The target was a bacterial transcriptional regulator from the Terrabacteria group. Its binding site combined a helix, where aromatic side chains lay among charged ones, with loops bearing aspartates, prolines and small residues.

Target sequence: MRMAQTRTRELGPAARPVAVAEDLDDASAPKASGRVELPRHIRWSGPPLTYDLSDRADRARVYEQVLREGTEDDVRFYVDADQLRELWDELVLPPAVRRAWADWLGRHRREM

The starting binder was a nanobody: EVQLVESGGGLVQAGGSLRLSCVASGISLETSIVAWYRQPPGNERDWVATIHSGATLYADSVKGRFTVSRDNAKNTLYLQMNSLEPEDTATYYCWDFGNKIWGQGTLVTVSS

Predicted structure:
């Protein structure tokens, strides 16, 4: 079993460790909401797009790109842990990214 | 060594304006998620505003009156505070989410 215990640095997208913000569940400042445009290091090809985070499909696309391409700070800004749990089964992620975040989700379950 | 140093606090009359600065060293504010918080006398620290990658978020109590901005060349975060009210009296702190570092704070006193 591989622990997704990573301090992320900017590397090439295909080669870099998965950026897992271990403190994502901490009660901190509010997350990005409403209309957003992703920074170039996350959405580095194609024309700029505006996403509406209140729309479930747009949120899923933002989360997929941020989890795949973002730094830990990008994850802290864009990704809400409860929304990640809600969207999880819908997200299309590279296998390494999906494994790392599945491990985090397993370690940080919310019981109701 | 990550350090955040706030300045620009002081005494100002209600209705007035003040600009706070937070100079960062050891991190790049361009890529960081950073915020302003404030602690009114005898109260807990409250979130004021966040900036990340040019995107900004504000607490409802300050929307339309406060503007956060960043000068990447100076590695400095600003908080422009307009239409100040006595309830804005507080020690203002900047916070770096990634390293979990507070500045020392700068006191703002708004007189009636």
């Amino acid at each position: 079993m591989r622990m997704a215990q990573t301090r992320t640095r900017e590397l090439g997208p295909a080669a870099r460790p998965v950026a897992v913000a271990e403190d994502l569940d901490d009660a901190s400042a509010p997350k990005a909401s409403g209309r957003v445009e992703l920074p170039r290091h996350i959405r580095w090809s194609g024309p700029p797009l505006t996403y509406d985070l209140s729309d479930r499909a747009d949120r899923a696309r933002v989360y997929e790109q941020v989890l795949r391409e973002g730094t830990e700070d990008d994850v802290r800004f864009y990704v809400d842990a409860d929304q990640l749990r809600e969207l999880w089964d819908e997200l299309v992620l590279p296998p390494a990214v999906r494994r790392a975040w599945a491990d985090w989700l397993g370690r940080h379950r919310r019981e109701m | 060594e990550v350090q955040l140093v706030e300045s620009g606090g002081g005494l100002v009359q209600a209705g007035g304006s003040l600009r706070l600065s937070c100079v960062a060293s050891g991190i790049s504010l361009e890529t960081s998620i950073v915020a302003w918080y404030r602690q009114p006398p005898g109260n807990e620290r409250d979130w004021v505003a966040t900036i990340h990658s040019g995107a900004t978020l504000y607490a409802d109590s300050v929307k339309g009156r406060f503007t956060v901005s960043r000068d990447n060349a100076k590695n400095t975060l600003y908080l422009q505070m307009n239409s100040l009210e006595p309830e804005d009296t507080a020690t203002y702190y900047c916070w770096d989410f990634g390293n979990k570092i507070w500045g020392q704070g700068t006191l703002v006193t708004v007189s009636s």

Numbering runs sequentially along each chain and follows no antibody scheme. At the start, binder residues I33, T50, H52, A55 and L57 surrounded F77 of the target helix, while binder W47, F97 and K100 met the target loop running from D23 to P30. All structures and binding outcomes here are predictions, with no experiments behind them. Each trial made swaps in the best binder so far, called the baseline.

Trial 1 combined S32->K in CDR1 with S53->Y in CDR2. The first serine had grazed target D73, and the second had rested on target P39. Judged against the baseline, the variant's predicted hold was firmer, and both swaps were kept. Y53 lay against target H41 as well as P39, while K32 remained peripheral. The broader aromatic surface was the likelier cause, although neither swap was tested alone.

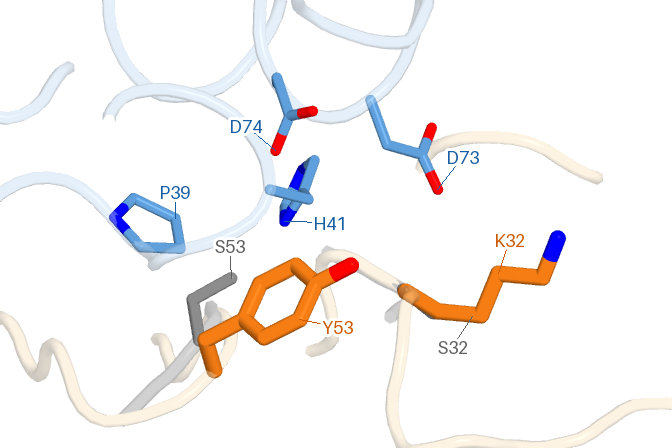
S53->Y and S32->K, with old side chains gray, new ones orange, and target P39, H41, D73 and D74 blue. Throughout, dashed lines are the polar contacts of just the one model drawn; some don't hold up in repeat predictions, and the text doesn't count them.

Trial 2 paired T31->N in CDR1 with L57->W in CDR2. T31 had brushed target D73, whereas L57 had nestled against target K31, A32 and F77. The variant was predicted to underperform the baseline badly and was dropped. No reliable bound structure emerged. Tryptophan may have been too bulky for the space that leucine filled.

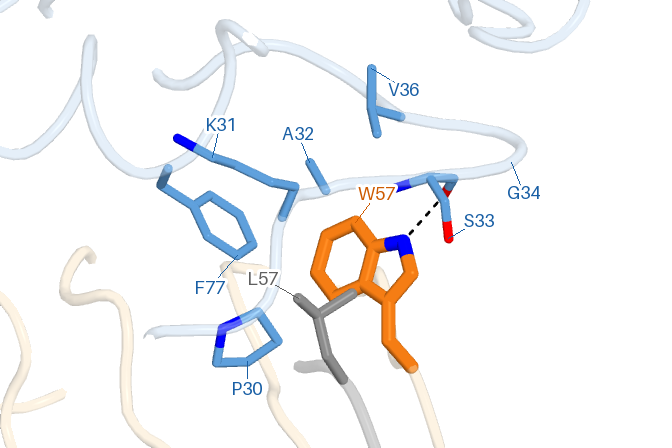
L57->W beside target P30, K31, A32 and F77.

Trial 3 made Y53->F, L57->D and, in CDR3, F97->L. Y53 had covered target P39 and H41, L57 target K31, A32 and F77, and F97 target A29. Computed binding was far weaker, so the baseline stood. The binder could not be placed with confidence. Burying a carboxylate against an aromatic ring is costly, which made position 57 the chief suspect.

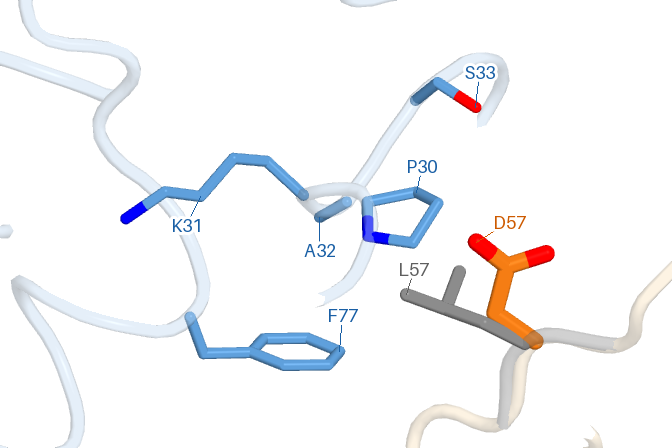
L57->D laid onto the earlier pose, near target K31, A32 and F77.

Trial 4 brought together T31->H, F97->H and G98->R. F97 had leaned on target A29, while T31 had skimmed target D73 and G98 both D73 and R76. In the prediction these swaps seemed to hurt, and none was kept. All three new side chains made only glancing contact, and binder T50 lost its contact with target F77. Giving up nonpolar packing for so little probably explained the decline.

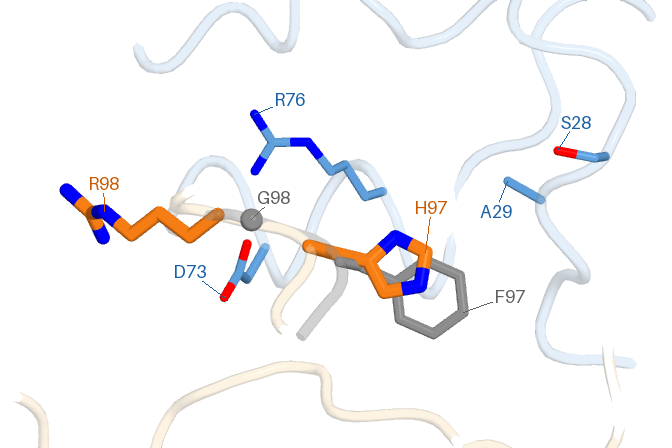
F97->H and G98->R with target S28, A29, D73 and R76.

Trial 5 concerned A55->Q and G98->R. A55, in CDR2, had sat against target F77, with G98 at the fringe of target D73 and R76. The pair hurt predicted binding and was set aside. Q55 added contact with target V36, and R98 pressed on target D73 but came close to the positive R76. That repulsion may have outweighed the added packing.

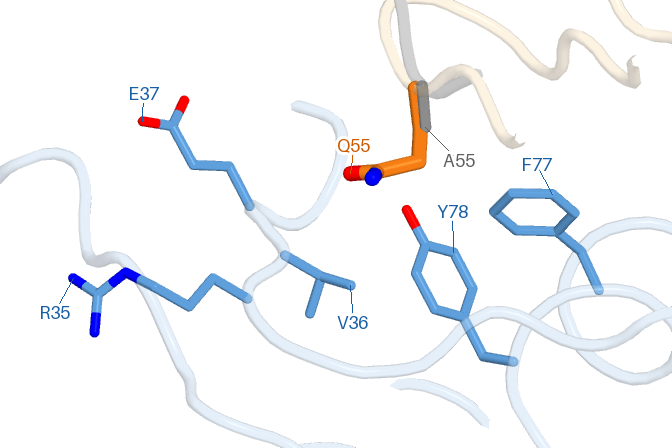
A55->Q among target V36, E37, F77 and Y78.

Trial 6 introduced Y53->H, L57->D and F97->I. The old residues had respectively touched target P39 and H41, the target patch around F77, and target A29. With these swaps, the complex was expected to form far less readily, and the baseline stayed. There was no dependable structure to inspect, but the aspartate shared with trial 3 again suggested a misplaced charge.

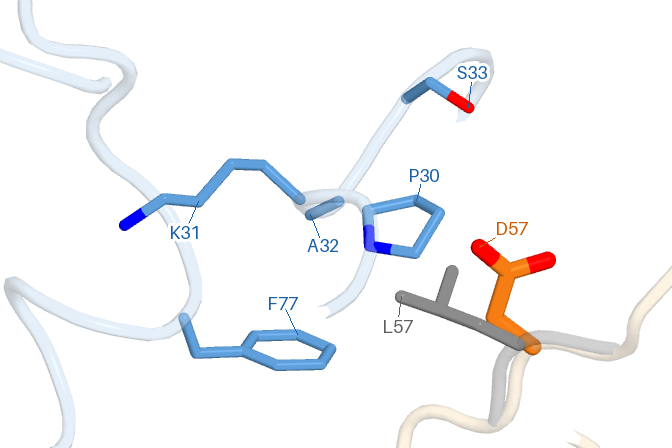
L57->D superimposed on the earlier pose, with target P30, K31, A32 and F77.

Trial 7 made I33->R in CDR1 and Y53->R. I33 had fitted against target D73, R76 and F77, and Y53 against target P39 and H41. Relative to the baseline, the modelled grip was much looser, and the swaps were discarded. R53 formed a salt bridge with target D74 but left P39, while R33 placed its charge beside target R76. The new salt bridge apparently could not offset the repulsion and lost packing.

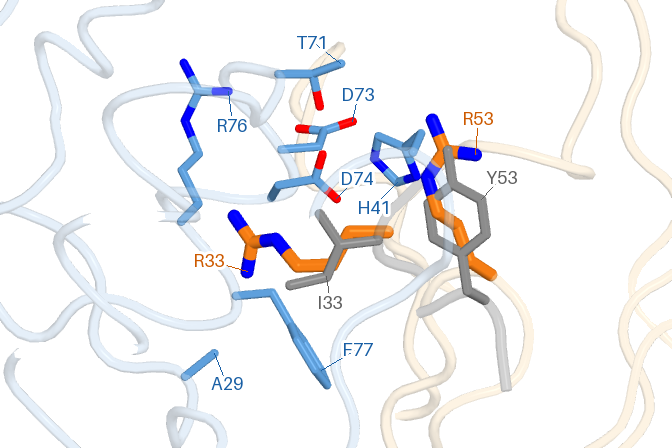
I33->R and Y53->R with target H41, D73, D74, R76 and F77.

Trial 8 combined I33->R, H52->N and F97->Y. I33 had contacted the target helix and F97 target A29. H52, in CDR2, had lain across target D73, D74 and F77, hydrogen bonding to D74. This binder was predicted to fall far short of the baseline, which was retained. Its position on the target was uncertain. Arginine near target R76 and a smaller side chain at binder position 52 were both plausible liabilities.

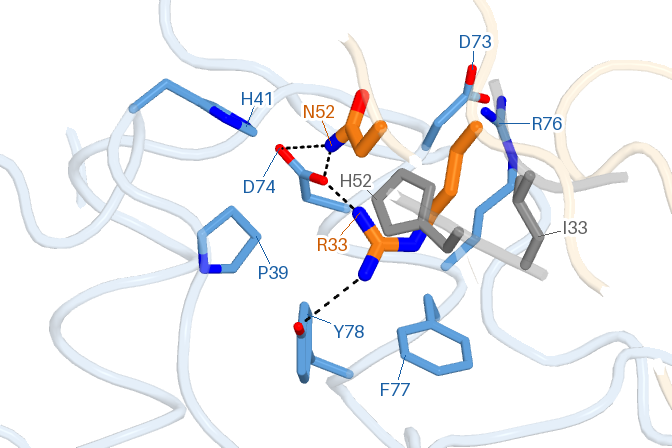
I33->R and H52->N near target D73, D74, R76 and F77.

Trial 9 made K32->H, H52->L and Y53->N. K32 had scarcely reached target D73, H52 had hydrogen bonded to target D74, and Y53 had covered target P39 and H41. Predicted binding was much weaker, and nothing was carried forward. No trustworthy complex was obtained. Leucine cannot make histidine's hydrogen bond and asparagine offers less surface than tyrosine, so either could have contributed.

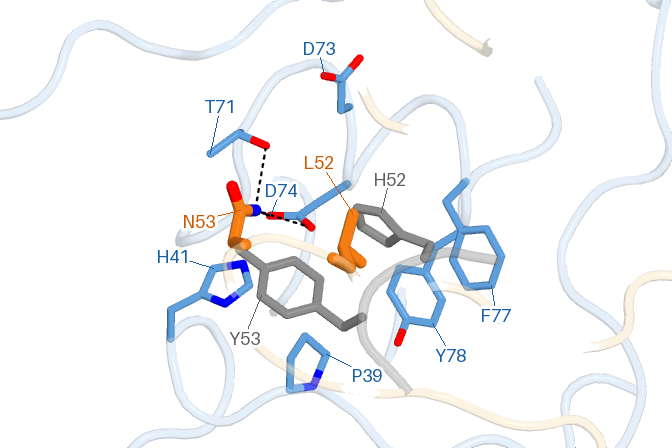
H52->L and Y53->N beside target P39, H41, D74 and F77.

Trial 10 joined K32->A and I33->L with K100->E in CDR3. K32 had grazed target D73, I33 had met target D73, R76 and F77, and K100 had formed a salt bridge with target D23. The swaps seemed to help computed binding, and the variant became the baseline. L33 kept those helix contacts and added a backbone hydrogen bond to target D73, while binder framework residue Y37 bonded to the backbone of target S28. E100, however, faced the like charge of target D23. A better fit elsewhere may have masked an unfavorable swap.

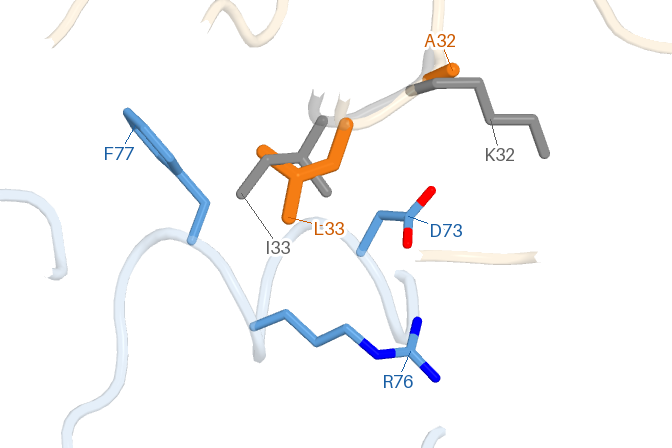
I33->L and K32->A against target D73, R76 and F77.

Trial 11 made A32->Y, Y53->D and L57->T. Binder A32 had lightly touched target D73, Y53 had lain on target P39 and H41, and L57 on target K31, A32 and F77. The combination severely hurt predicted binding and was dropped. No bound arrangement was convincing, but smaller, more polar residues at positions 53 and 57 had probably removed useful packing surface.

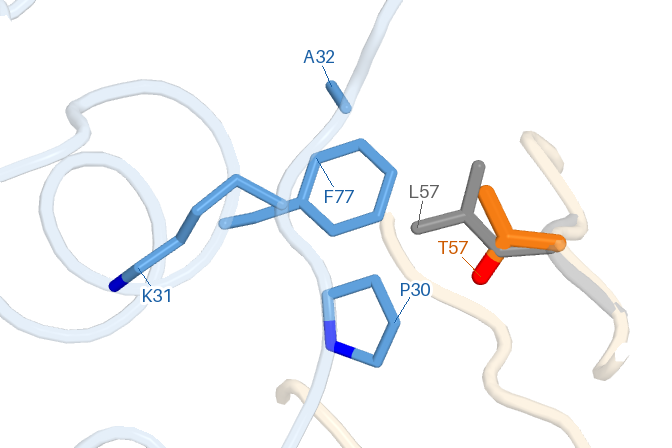
L57->T laid onto the earlier pose, beside target P30, K31, A32 and F77.

Trial 12 paired F97->R with E100->K. F97 had rested on target A29, and E100 had sat near target D23. The complex was expected to form more readily, and both swaps entered the baseline. R97 made a salt bridge with target D23, hydrogen bonded to its backbone, and lay against target S28 and R76. K100 formed salt bridges with target D23 and D26, and binder Y37 moved its hydrogen bond to the backbone of target A29. Matching the acidic loop with two positive charges apparently outweighed the repulsion between R97 and target R76.

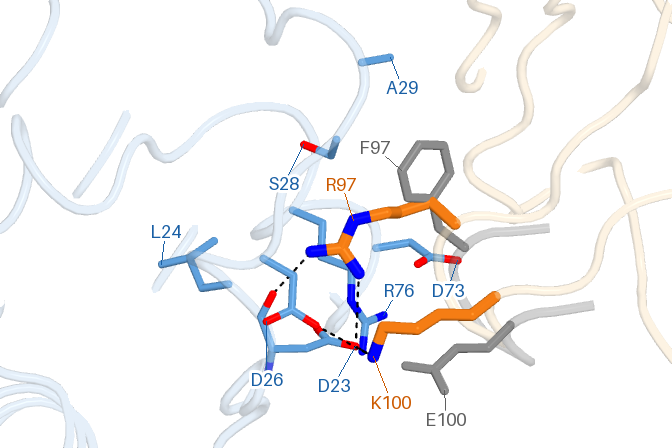
F97->R and E100->K with target D23, D26, S28, A29 and R76.

Trial 13 made Y53->L and L57->R, replacing the ring on target P39 and H41 and the leucine on target F77. Against the baseline, the predicted hold was far looser, so neither swap was kept. The binder found no well-defined position. A long, charged side chain probably suited the space beside target F77 poorly, though the lost ring may also have mattered.

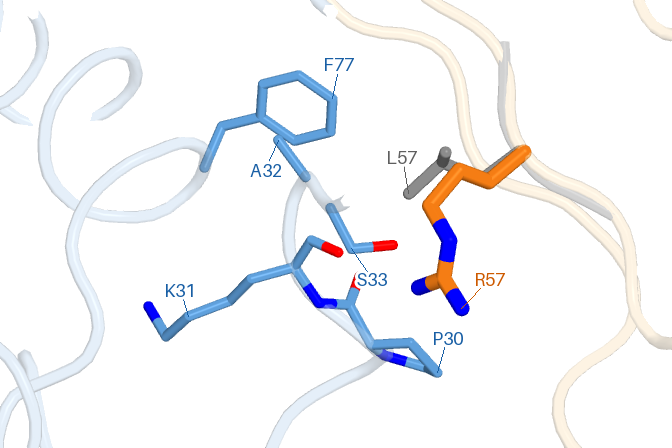
L57->R superimposed on the earlier pose, near target K31, A32 and F77.

Trial 14 combined L57->S with R97->F. L57 had touched target F77, and R97 had engaged target D23, S28 and R76. The variant was computed to underperform the baseline and was set aside. S57 made no lasting contact, F97 returned to target A29, and binder K100 lost its salt bridge with target D26. Losses at both the helix and the acidic loop were the likely cause.

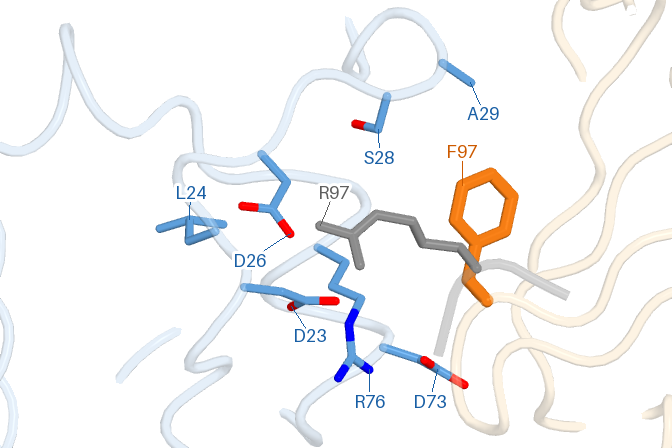
R97->F among target D23, D26, S28, A29 and R76.

Trial 15 made H52->Y, A55->E and R97->F. H52 had hydrogen bonded to target D74, A55 had touched target F77, and R97 had paired with target D23. Predicted binding was about the same, and the baseline stayed. Y52 bonded to both the side chain and backbone of target D74, while E55 reached target V36 and bonded to the backbone of E37. These CDR2 gains may have balanced the loss of the salt bridges from R97 to target D23 and from K100 to target D26.

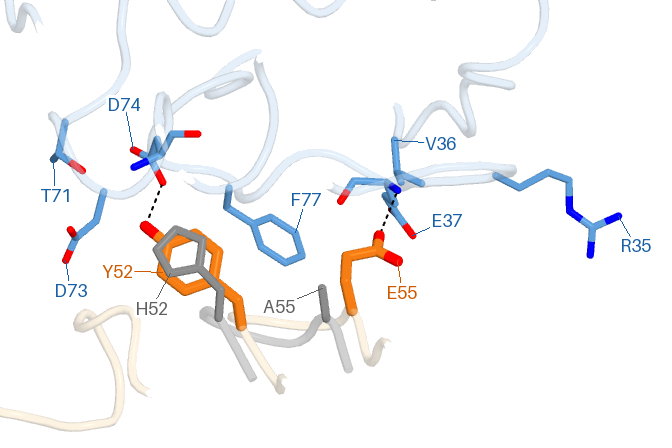
H52->Y and A55->E with target V36, E37, D73, D74 and F77.

Trial 16 paired T50->S with Y53->F in CDR2. T50 had abutted target F77, and Y53 target P39 and H41. The swaps seemed to do little to modelled binding and were not adopted. S50 lost target F77 and only brushed A29, while F53 kept both of tyrosine's contacts. This suggested that neither the threonine methyl nor the tyrosine hydroxyl was essential.

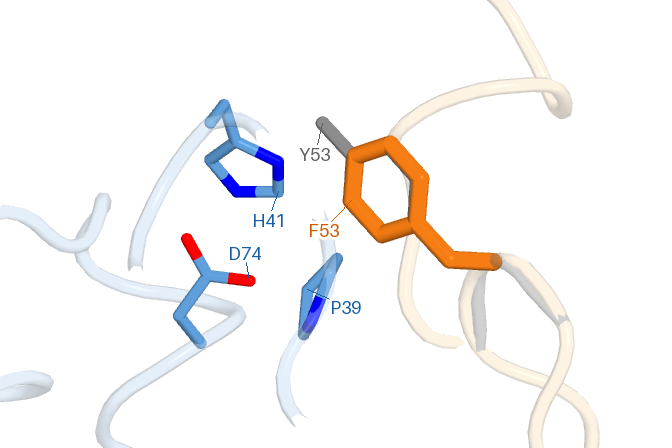
Y53->F beside target P39, H41 and D74.

Trial 17 concerned A32->I and L33->H. Binder A32 had skimmed target D73, and L33 had fitted against target D73, R76 and F77. The pair greatly hurt predicted binding and was discarded. I32 pressed on target D73, and H33 kept the backbone hydrogen bond there but lost target R76 and F77. As in trial 7, replacing the aliphatic side chain at position 33 was the likely problem.

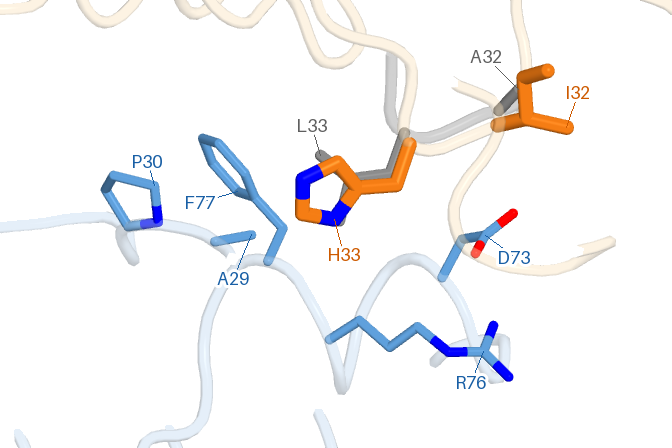
L33->H and A32->I near target D73, R76 and F77.

The best design of the series was the baseline set in trial 12, which was predicted to bind far better than the start. It carried S32->A, I33->L, S53->Y and F97->R, with the original lysine restored at position 100.

Final sequence: EVQLVESGGGLVQAGGSLRLSCVASGISLETALVAWYRQPPGNERDWVATIHYGATLYADSVKGRFTVSRDNAKNTLYLQMNSLEPEDTATYYCWDRGNKIWGQGTLVTVSS

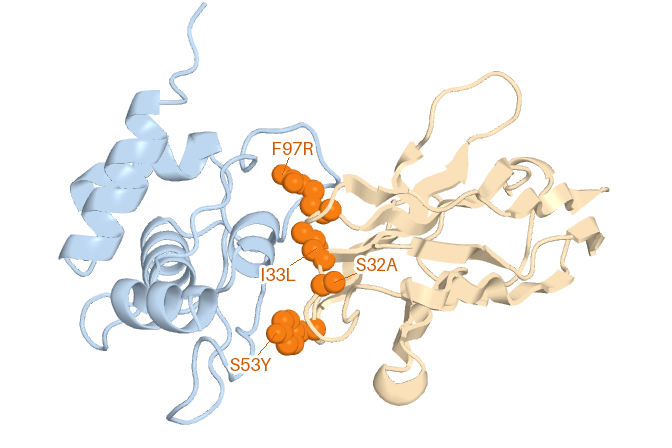
The final complex, with the target pale blue, the binder pale orange, and side chains that differ from the start as orange spheres.

Taken together, the predictions favored a binder that enclosed target F77 while offering positive charge to the acidic loop. On the binder, this meant an aliphatic residue at 33, leucine at 57, and a ring at 52, histidine or tyrosine, able to hydrogen bond to target D74. Tyrosine or phenylalanine at 53 covered target P39 and H41, arginine at 97 paired with target D23, and lysine at 100 with D23 and D26. Binder framework residues Y37 and W47 supported the target loop at A29 and P30, while binder positions 32 and 50 appeared more tolerant.

The predictions disfavored charged, polar or very bulky residues at 57, arginine or histidine at 33, arginine at 98, and loss of the rings at 52 and 53. Because every trial combined swaps, these preferences remained inferences from the series as a whole.